The target is the beta-1,4-galactosyltransferase galt-1 of Caenorhabditis elegans: KMSICVPALFGNGYDAKRIVEFIELNTLQGIEKIYIYTNQKELDGSMKKTLKYYSDNHKITLIDYTLPFREDGVWYHGQLATVTDCLLRNTGITKYTFFNDFDEFFVPVIKSRTLFETISGLFEDPTIGSQRTALKYINAKIKSAPYSLKNIVSEKRIETRFTKCVVRPEMVFEQGIHHTSRVIQDNYKTVSHGGSLLRVYHYKDK

The starting binder is an antibody Fv with a heavy chain (HC) and a light chain (LC): VH: QVQLVESGGGVVQPGRSLRLSCAASGFTFSSYFMNWVRQAPGKGLEWVAVIWHEGDWELYADSVEGRFTISRDNSKNTLYLQMNGLRAEDTAVYYCARELWMTWLEFDYWGQGTLVTVSS VL: EIVLTQSPDFQSVTPKEKVTITCRASQQISSYLHWYQQKPDQSPKLLIKRASESFSGVPSRFSGSGSGTDFTLTINSLEAEDAAAYYCHQFFQYPYTFGPGTKVDIK

Structure prediction before any mutation:
Amino acid sequence: KMSICVPALFGNGYDAKRIVEFIELNTLQGIEKIYIYTNQKELDGSMKKTLKYYSDNHKITLIDYTLPFREDGVWYHGQLATVTDCLLRNTGITKYTFFNDFDEFFVPVIKSRTLFETISGLFEDPTIGSQRTALKYINAKIKSAPYSLKNIVSEKRIETRFTKCVVRPEMVFEQGIHHTSRVIQDNYKTVSHGGSLLRVYHYKDK
Amino acid sequence: QVQLVESGGGVVQPGRSLRLSCAASGFTFSSYFMNWVRQAPGKGLEWVAVIWHEGDWELYADSVEGRFTISRDNSKNTLYLQMNGLRAEDTAVYYCARELWMTWLEFDYWGQGTLVTVSS
Amino acid sequence: EIVLTQSPDFQSVTPKEKVTITCRASQQISSYLHWYQQKPDQSPKLLIKRASESFSGVPSRFSGSGSGTDFTLTINSLEAEDAAAYYCHQFFQYPYTFGPGTKVDIK
């Protein structure tokens, strides 16, 4: 009942190990499908094998996507296109869809609760279409993959300008990178979560 | 047994500073979120600030943001509140409370409180 | 910010009678609400966690209910030692907030 949309993955800038960690950790949290947008021409052989493995096992849906140019603001507009495509792929199918990058994880604050239970509580009001929360930039170390969120060592920084969203896709008309721009009906809401129950970790590579 | 003991309260003039301490014992201090909650005389409870278990994240009520700083020293099992630019409306009993993030974020133990009076 | 209101502000109740205290949230908060008791000249004590779960050692006469925006604390048979102020507290999001309190006295 939960999916992740990763708006852009380009080139060989991504370590296959990082992708494996992202997919495995989110699957353990109950994510059933991850949508990945990448320029397949720019992938090395190791990355192609990794993505093919997960696609064949129905953990990801891999969408070939090439930015027309790599200069200036084209990157941002290309990400908006993938966000819109991914929203539509989940409408009518997925209960909750997350929009985040490969180095970001939505994590419950209360350790005894699952991600699904936490999200379900935040969306108990049936008029809420979108929950937005601030990023915490952290220097994360995974000491006991895949299970130990207590091994994350954070930097003392909270980024409020760059938030990430989880949505009910059927209630969203227009989704941005960091916010829901428009819901489909006037009585539906976008809300900001203040961080007591759900947080987003920006995971640093080490 | 769990024990939380606040200290450092007193009478201070407006605009001055004061530092509160909360000494913890009887539990693994570094495993808990810690909060300050205040209560003006004859009034209700007001949340002031939280600091997470490793001291790496903190948040403040709007009324004190920019003036108060919460911190902790896990090696000394002590929670702190540095209060700068004190105002008459900061007059209150200040409680420290531990927050159990393993269950439902409840404040299961509170200290006895320390009184801060801001007056000329 | 989530505003909590409580009703009544004050009640004076004959021993053994039922006490009902309500808390209303300005927005949906699921069941993410705790209740605290504060006896005169004492610090607060946790009574009910997550709307309805009794904290360890709390007498069975105390119960909580509710979800969404409307919450109730009930004392089924008031005892003399229950004279106190009662506060609801939401943990749905920061900033954390408390209700204004309900004072309960013995008639």

The HC covers target V109 to R113 and a patch comprising K136, S154, K156, I158 and R199. The LC meets target L122, E124, D125 and the loop from G194 to L197. Residues without an HC or LC label belong to the target, and numbering is sequential along each chain, following no antibody scheme. All structures and binding effects described here are computed predictions, not laboratory measurements.

What does HC M102Q do to the starting design, where this CDR-H3 methionine rests against K111 and has a backbone hydrogen bond with S112?

It is predicted to destabilize the complex, so the start remains the running best. No reliable binding arrangement emerges, leaving the glutamine's contacts unknown. A neutral amide may suit the lysine's hydrocarbon stem less well than methionine does.

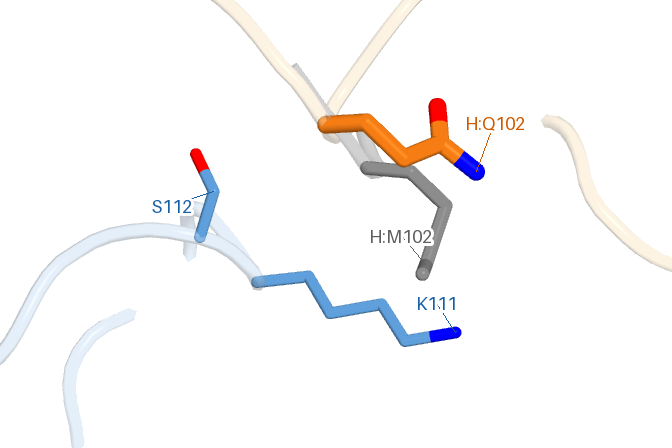
HC M102Q is shown with target K111 and S112, with the old side chain gray, the new one orange and target residues blue. Throughout, dashed lines are the polar contacts of just the one model drawn; the text follows the consensus of the predictions, so the two can differ.

What if HC M102Q comes with HC T103I, replacing a threonine that only grazes I110 and S112?

The pair ranks lower than the start and is dropped. The antibody's placement is too uncertain to explain why, and the effect of isoleucine alone is unknown.

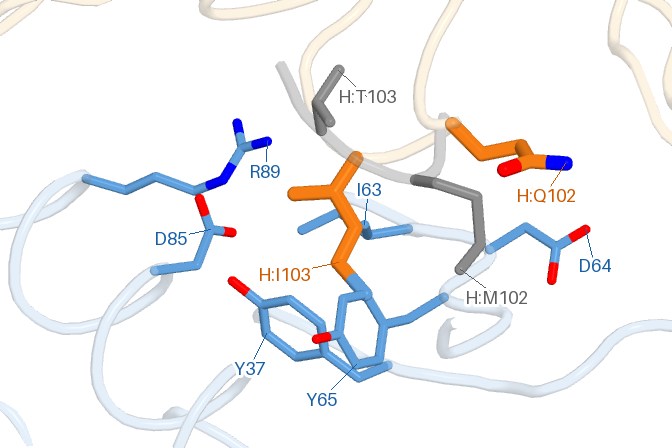
HC M102Q/T103I is shown with target Y37, I63, D64, Y65, D85 and R89, the old binder overlaid on the new pose.

How does HC M102E fare alongside LC F92Y, where the phenylalanine lies against L122 and has a backbone hydrogen bond with S196?

This design is predicted to stabilize the complex and becomes the running best. Both positions keep their earlier contacts. HC E102 adds a salt bridge with K111, while LC Y92 adds hydrogen bonds to Q131 and the backbone of L122. A negative charge beside lysine and a hydroxyl on an already seated ring could each help, but their shares cannot be separated.

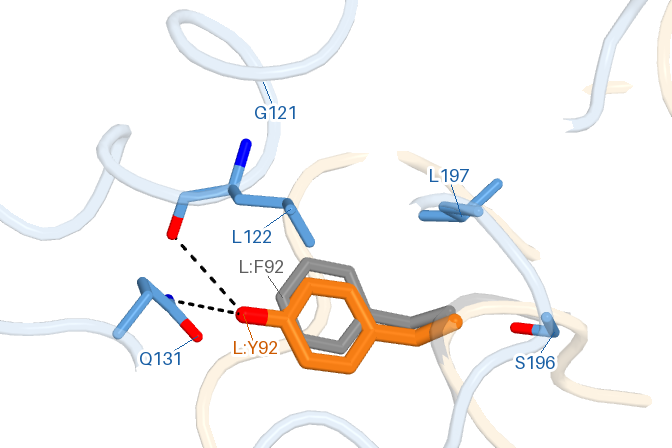
LC F92Y is shown with target G121, L122, Q131, S196 and L197.

What follows from HC E102M/L105F, which exchanges the glutamate paired with K111 and the leucine touching I110?

The design ranks far lower than the running best and has no dependable pose. Methionine cannot form the salt bridge, and phenylalanine may be too bulky beside I110, so either replacement could be responsible.

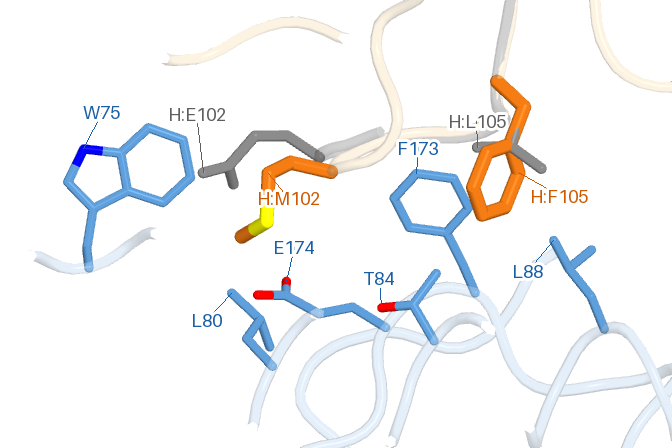
HC E102M/L105F is shown with target W75, L80, T84, L88, F173 and E174, the old binder overlaid on the new pose.

HC W101 meets K111 through packing and a backbone-to-backbone hydrogen bond, while LC Y94 lies along G194, G195 and S196. What happens with HC W101Y and LC Y94G together?

They are predicted to be strongly deleterious, and neither is kept. The new contacts cannot be read with confidence. Glycine removes a whole ring from the target loop and may loosen CDR-L3, a plausible cause that this pair does not isolate.

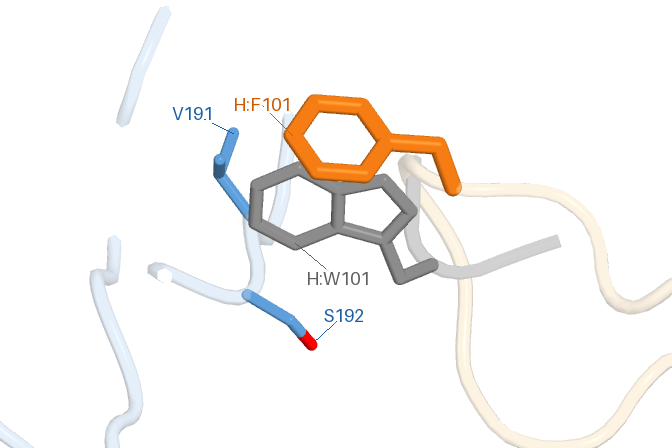
HC W101F is shown with target V191 and S192, the old binder overlaid on the new pose.

Where does a design rank with HC E102M, at the partner of K111, and LC S30N, at a serine that touches and hydrogen-bonds to E124?

It ranks far lower, leaving the running best unchanged. No convincing docked structure results. Besides the missing charge, the longer asparagine might fit poorly against E124.

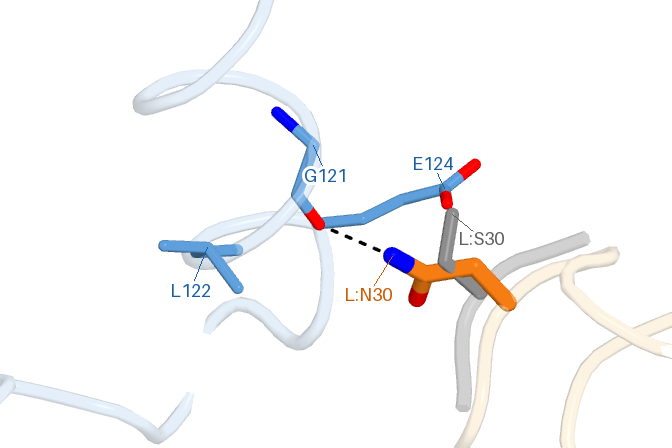
LC S30N is shown with target G121, L122 and E124.

And HC E102M/T103N, which changes that same glutamate and a threonine lightly brushing I110, S112 and R113?

This pair is predicted to destabilize the complex greatly and is set aside, again with uncertain geometry. Every design that restores HC M102 has fallen sharply. That suggests the salt bridge matters, although each also carries a second replacement.

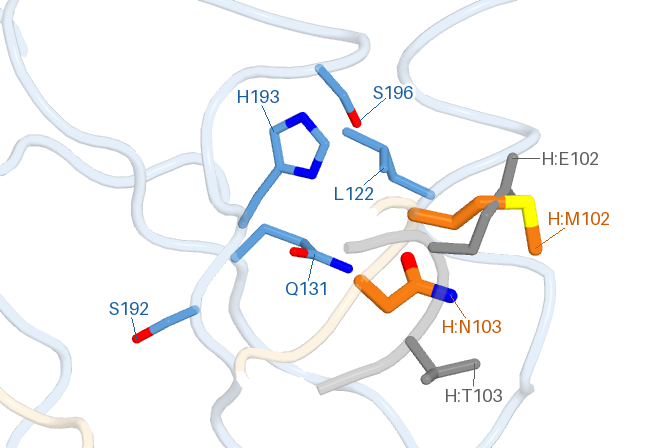
HC E102M/T103N is shown with target L122, Q131, S192, H193 and S196, the old binder overlaid on the new pose.

What comes of combining HC W101Y, at the tryptophan against K111, with LC Q28R, at a CDR-L1 glutamine resting on D125?

The combination is predicted to be strongly beneficial and becomes the running best. HC Y101 preserves the packing and backbone bond with K111. LC R28 still touches D125 and gains a salt bridge with E124. A positive charge facing these acidic residues is a likely contributor, though the tyrosine may also help.

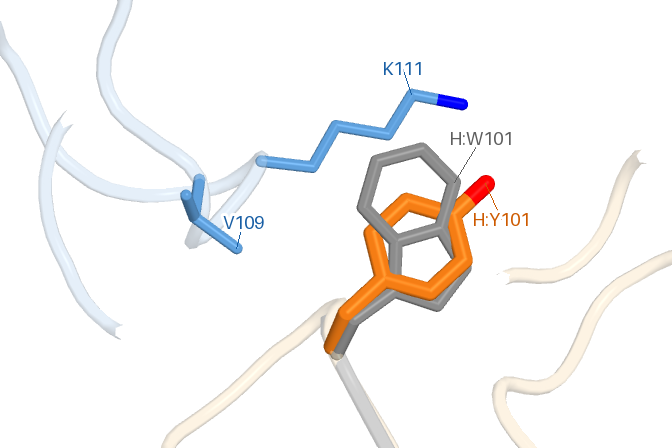
HC W101Y is shown with target V109 and K111.

In CDR-H2, HC W57 now lies against K136, I158 and R199. What is the effect of HC W57A?

The design ranks far lower, so tryptophan stays. The alanine variant cannot be placed reliably. A methyl group probably cannot substitute for a broad ring that covers an isoleucine and the long stems of lysine and arginine.

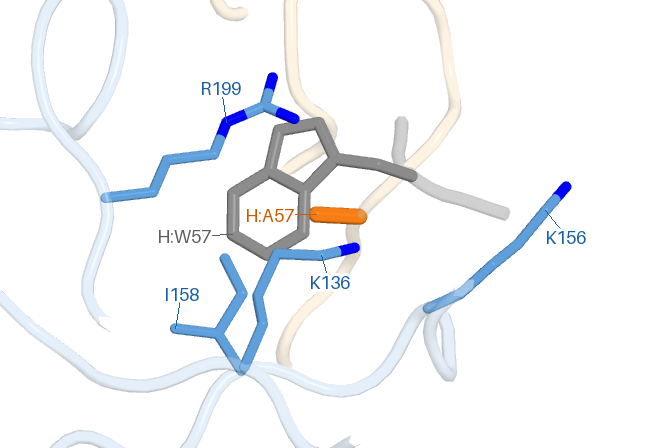
HC W57A is shown with target K136, K156, I158 and R199.

How does the complex respond to HC L105V, at the leucine that contacts I110?

This replacement is predicted to destabilize it severely and is not carried forward. There is no trustworthy pose to inspect, but the shorter, beta-branched valine may fail to reach I110 or may alter the shape of CDR-H3. Being hydrophobic is apparently not enough here.

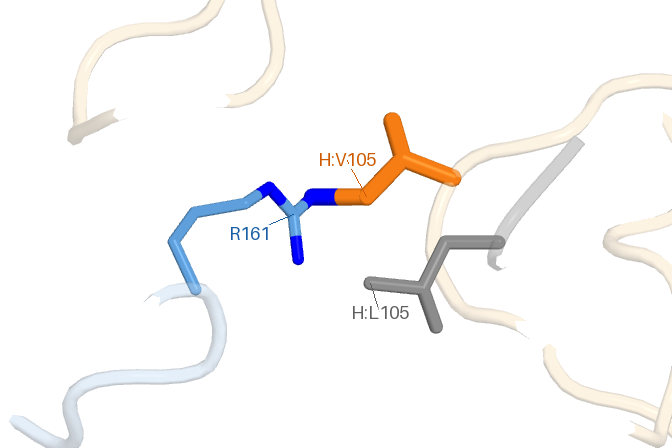
HC L105V is shown with target R161, the old binder overlaid on the new pose.

What about HC L59Y, at a CDR-H2 leucine with no consistent target contact?

It is predicted to be beneficial and joins the running best. The tyrosine just reaches G194 and G195. Its larger ring may fill space at the edge of the interface, but such light contact does not fully explain the gain.

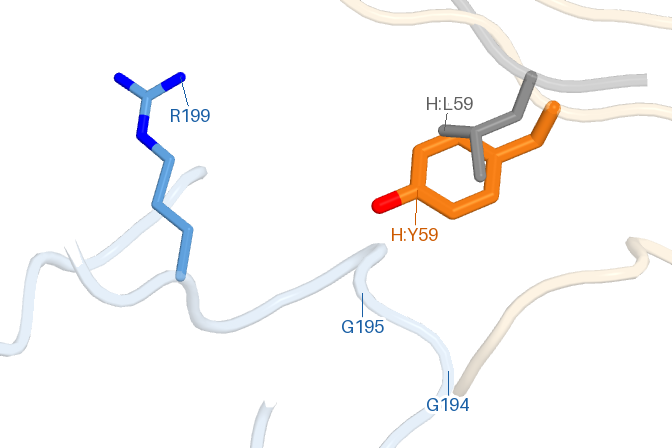
HC L59Y is shown with target G194, G195 and R199.

LC R28 pairs with E124 and touches D125, while LC Q93 has a backbone hydrogen bond with S196. How does LC R28S/Q93L compare?

It ranks lower, and the running best stands. LC L93 keeps the backbone bond. LC S28 touches and hydrogen-bonds to D125, but the bridge to E124 is gone. Elsewhere, HC Y59 gains hydrogen bonds to G194 and R199, while HC E58 loses a salt bridge with K156 and HC E102 loses a backbone bond with S112. The lost charge pairs may outweigh the added hydrogen bonds.

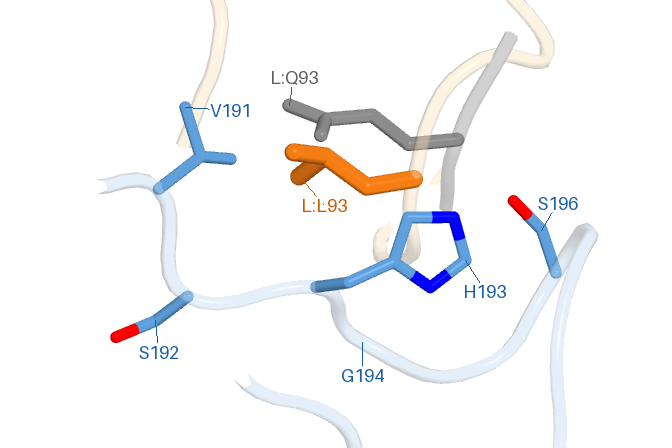
LC Q93L is shown with target V191, S192, H193, G194 and S196.

What results from HC W52D with LC Y92Q, given that the tryptophan sits against V109 and R199, and the tyrosine contacts L122 and bonds to its backbone?

The pair is predicted to be deleterious and is dropped. HC D52 forms a salt bridge with R199 but gives up the ring's packing. LC Q92 retains only the backbone bond with S196. HC W57 gains a hydrogen bond to Y201, while HC E102 loses its bridge to K111 and a backbone bond with S112. The new polar contacts seem not to repay these losses.

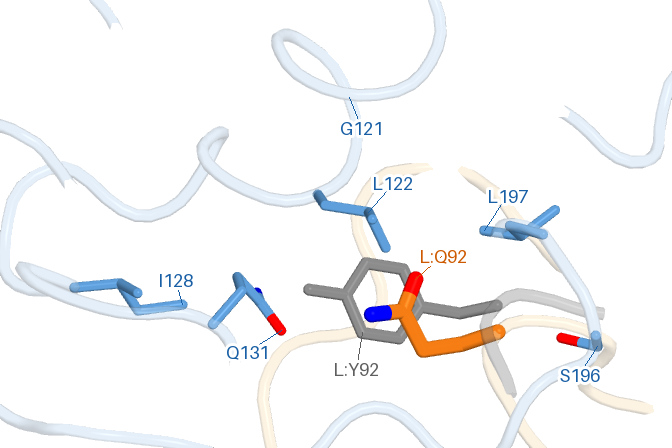
LC Y92Q is shown with target G121, L122, I128, Q131, S196 and L197.

HC D56 hydrogen-bonds to S154 and has a backbone bond with K136. What does HC D56T do together with LC Y92T, at the ring beside L122?

This design ranks lower and is not kept. HC T56 retains both bonds, adds another to K136 and touches K156, whereas LC T92 keeps its bond with S196 but loses L122. Other contacts shift: HC H53 gains L149 and K150, HC W57 trades I158 for L135, HC E58 loses its bridge to K156, and HC Y101 no longer packs against K111. Removing the ring beside L122 is a plausible cost, although these HC changes could matter too.

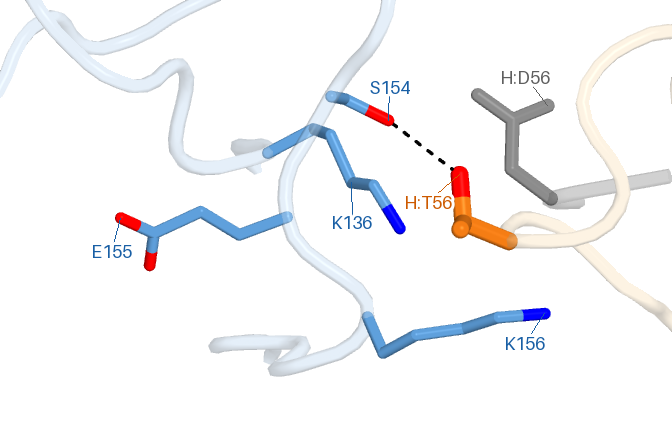
HC D56T is shown with target K136, S154, E155 and K156.

The overall best design carries HC L59Y/W101Y/M102E and LC Q28R/F92Y. It ranks far higher than the start, and its interface is predicted with confidence.

Its sequence is: VH: QVQLVESGGGVVQPGRSLRLSCAASGFTFSSYFMNWVRQAPGKGLEWVAVIWHEGDWEYYADSVEGRFTISRDNSKNTLYLQMNGLRAEDTAVYYCARELYETWLEFDYWGQGTLVTVSS VL: EIVLTQSPDFQSVTPKEKVTITCRASQRISSYLHWYQQKPDQSPKLLIKRASESFSGVPSRFSGSGSGTDFTLTINSLEAEDAAAYYCHQFYQYPYTFGPGTKVDIK

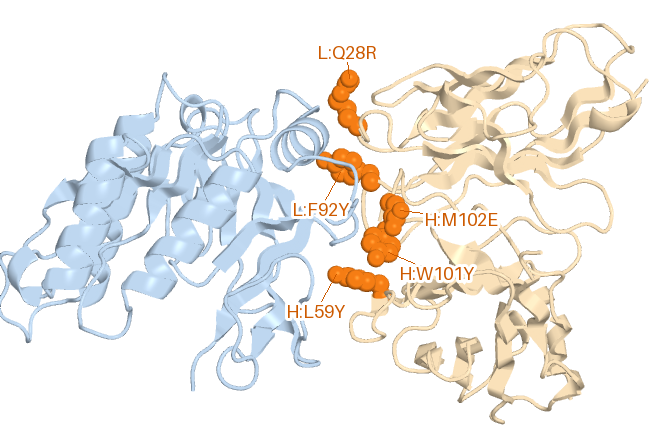
The whole final complex is shown with the target pale blue, the binder pale orange and the side chains that differ from the start as orange spheres.

Against this target, the predictions favor complementary charges: glutamate at HC 102 for K111 and arginine at LC 28 for E124 and D125, with HC E58 also pairing with K156. Support for these comes from paired replacements and modelled contacts, so their individual worth is inferred.

They also favor substantial packing side chains. The clearest cases are tryptophan at HC 57 against K136 and I158, leucine at HC 105 against I110, and tyrosine at HC 59 near G194 and G195. Paired replacements point to further aromatic residues: HC W52 against V109 and R199, HC Y101 against K111, LC Y94 along the glycine loop, and LC Y92, which offers L122 both a ring and a hydroxyl. Backbone hydrogen bonds link LC 91 to 93 with S196, so that loop's shape is probably worth preserving.

The predictions argue against shrinking HC W57 or HC L105 and, less directly, against neutralizing HC E102 or LC R28 or removing the rings at HC 52, LC 92 and LC 94, even when new polar contacts appear in exchange.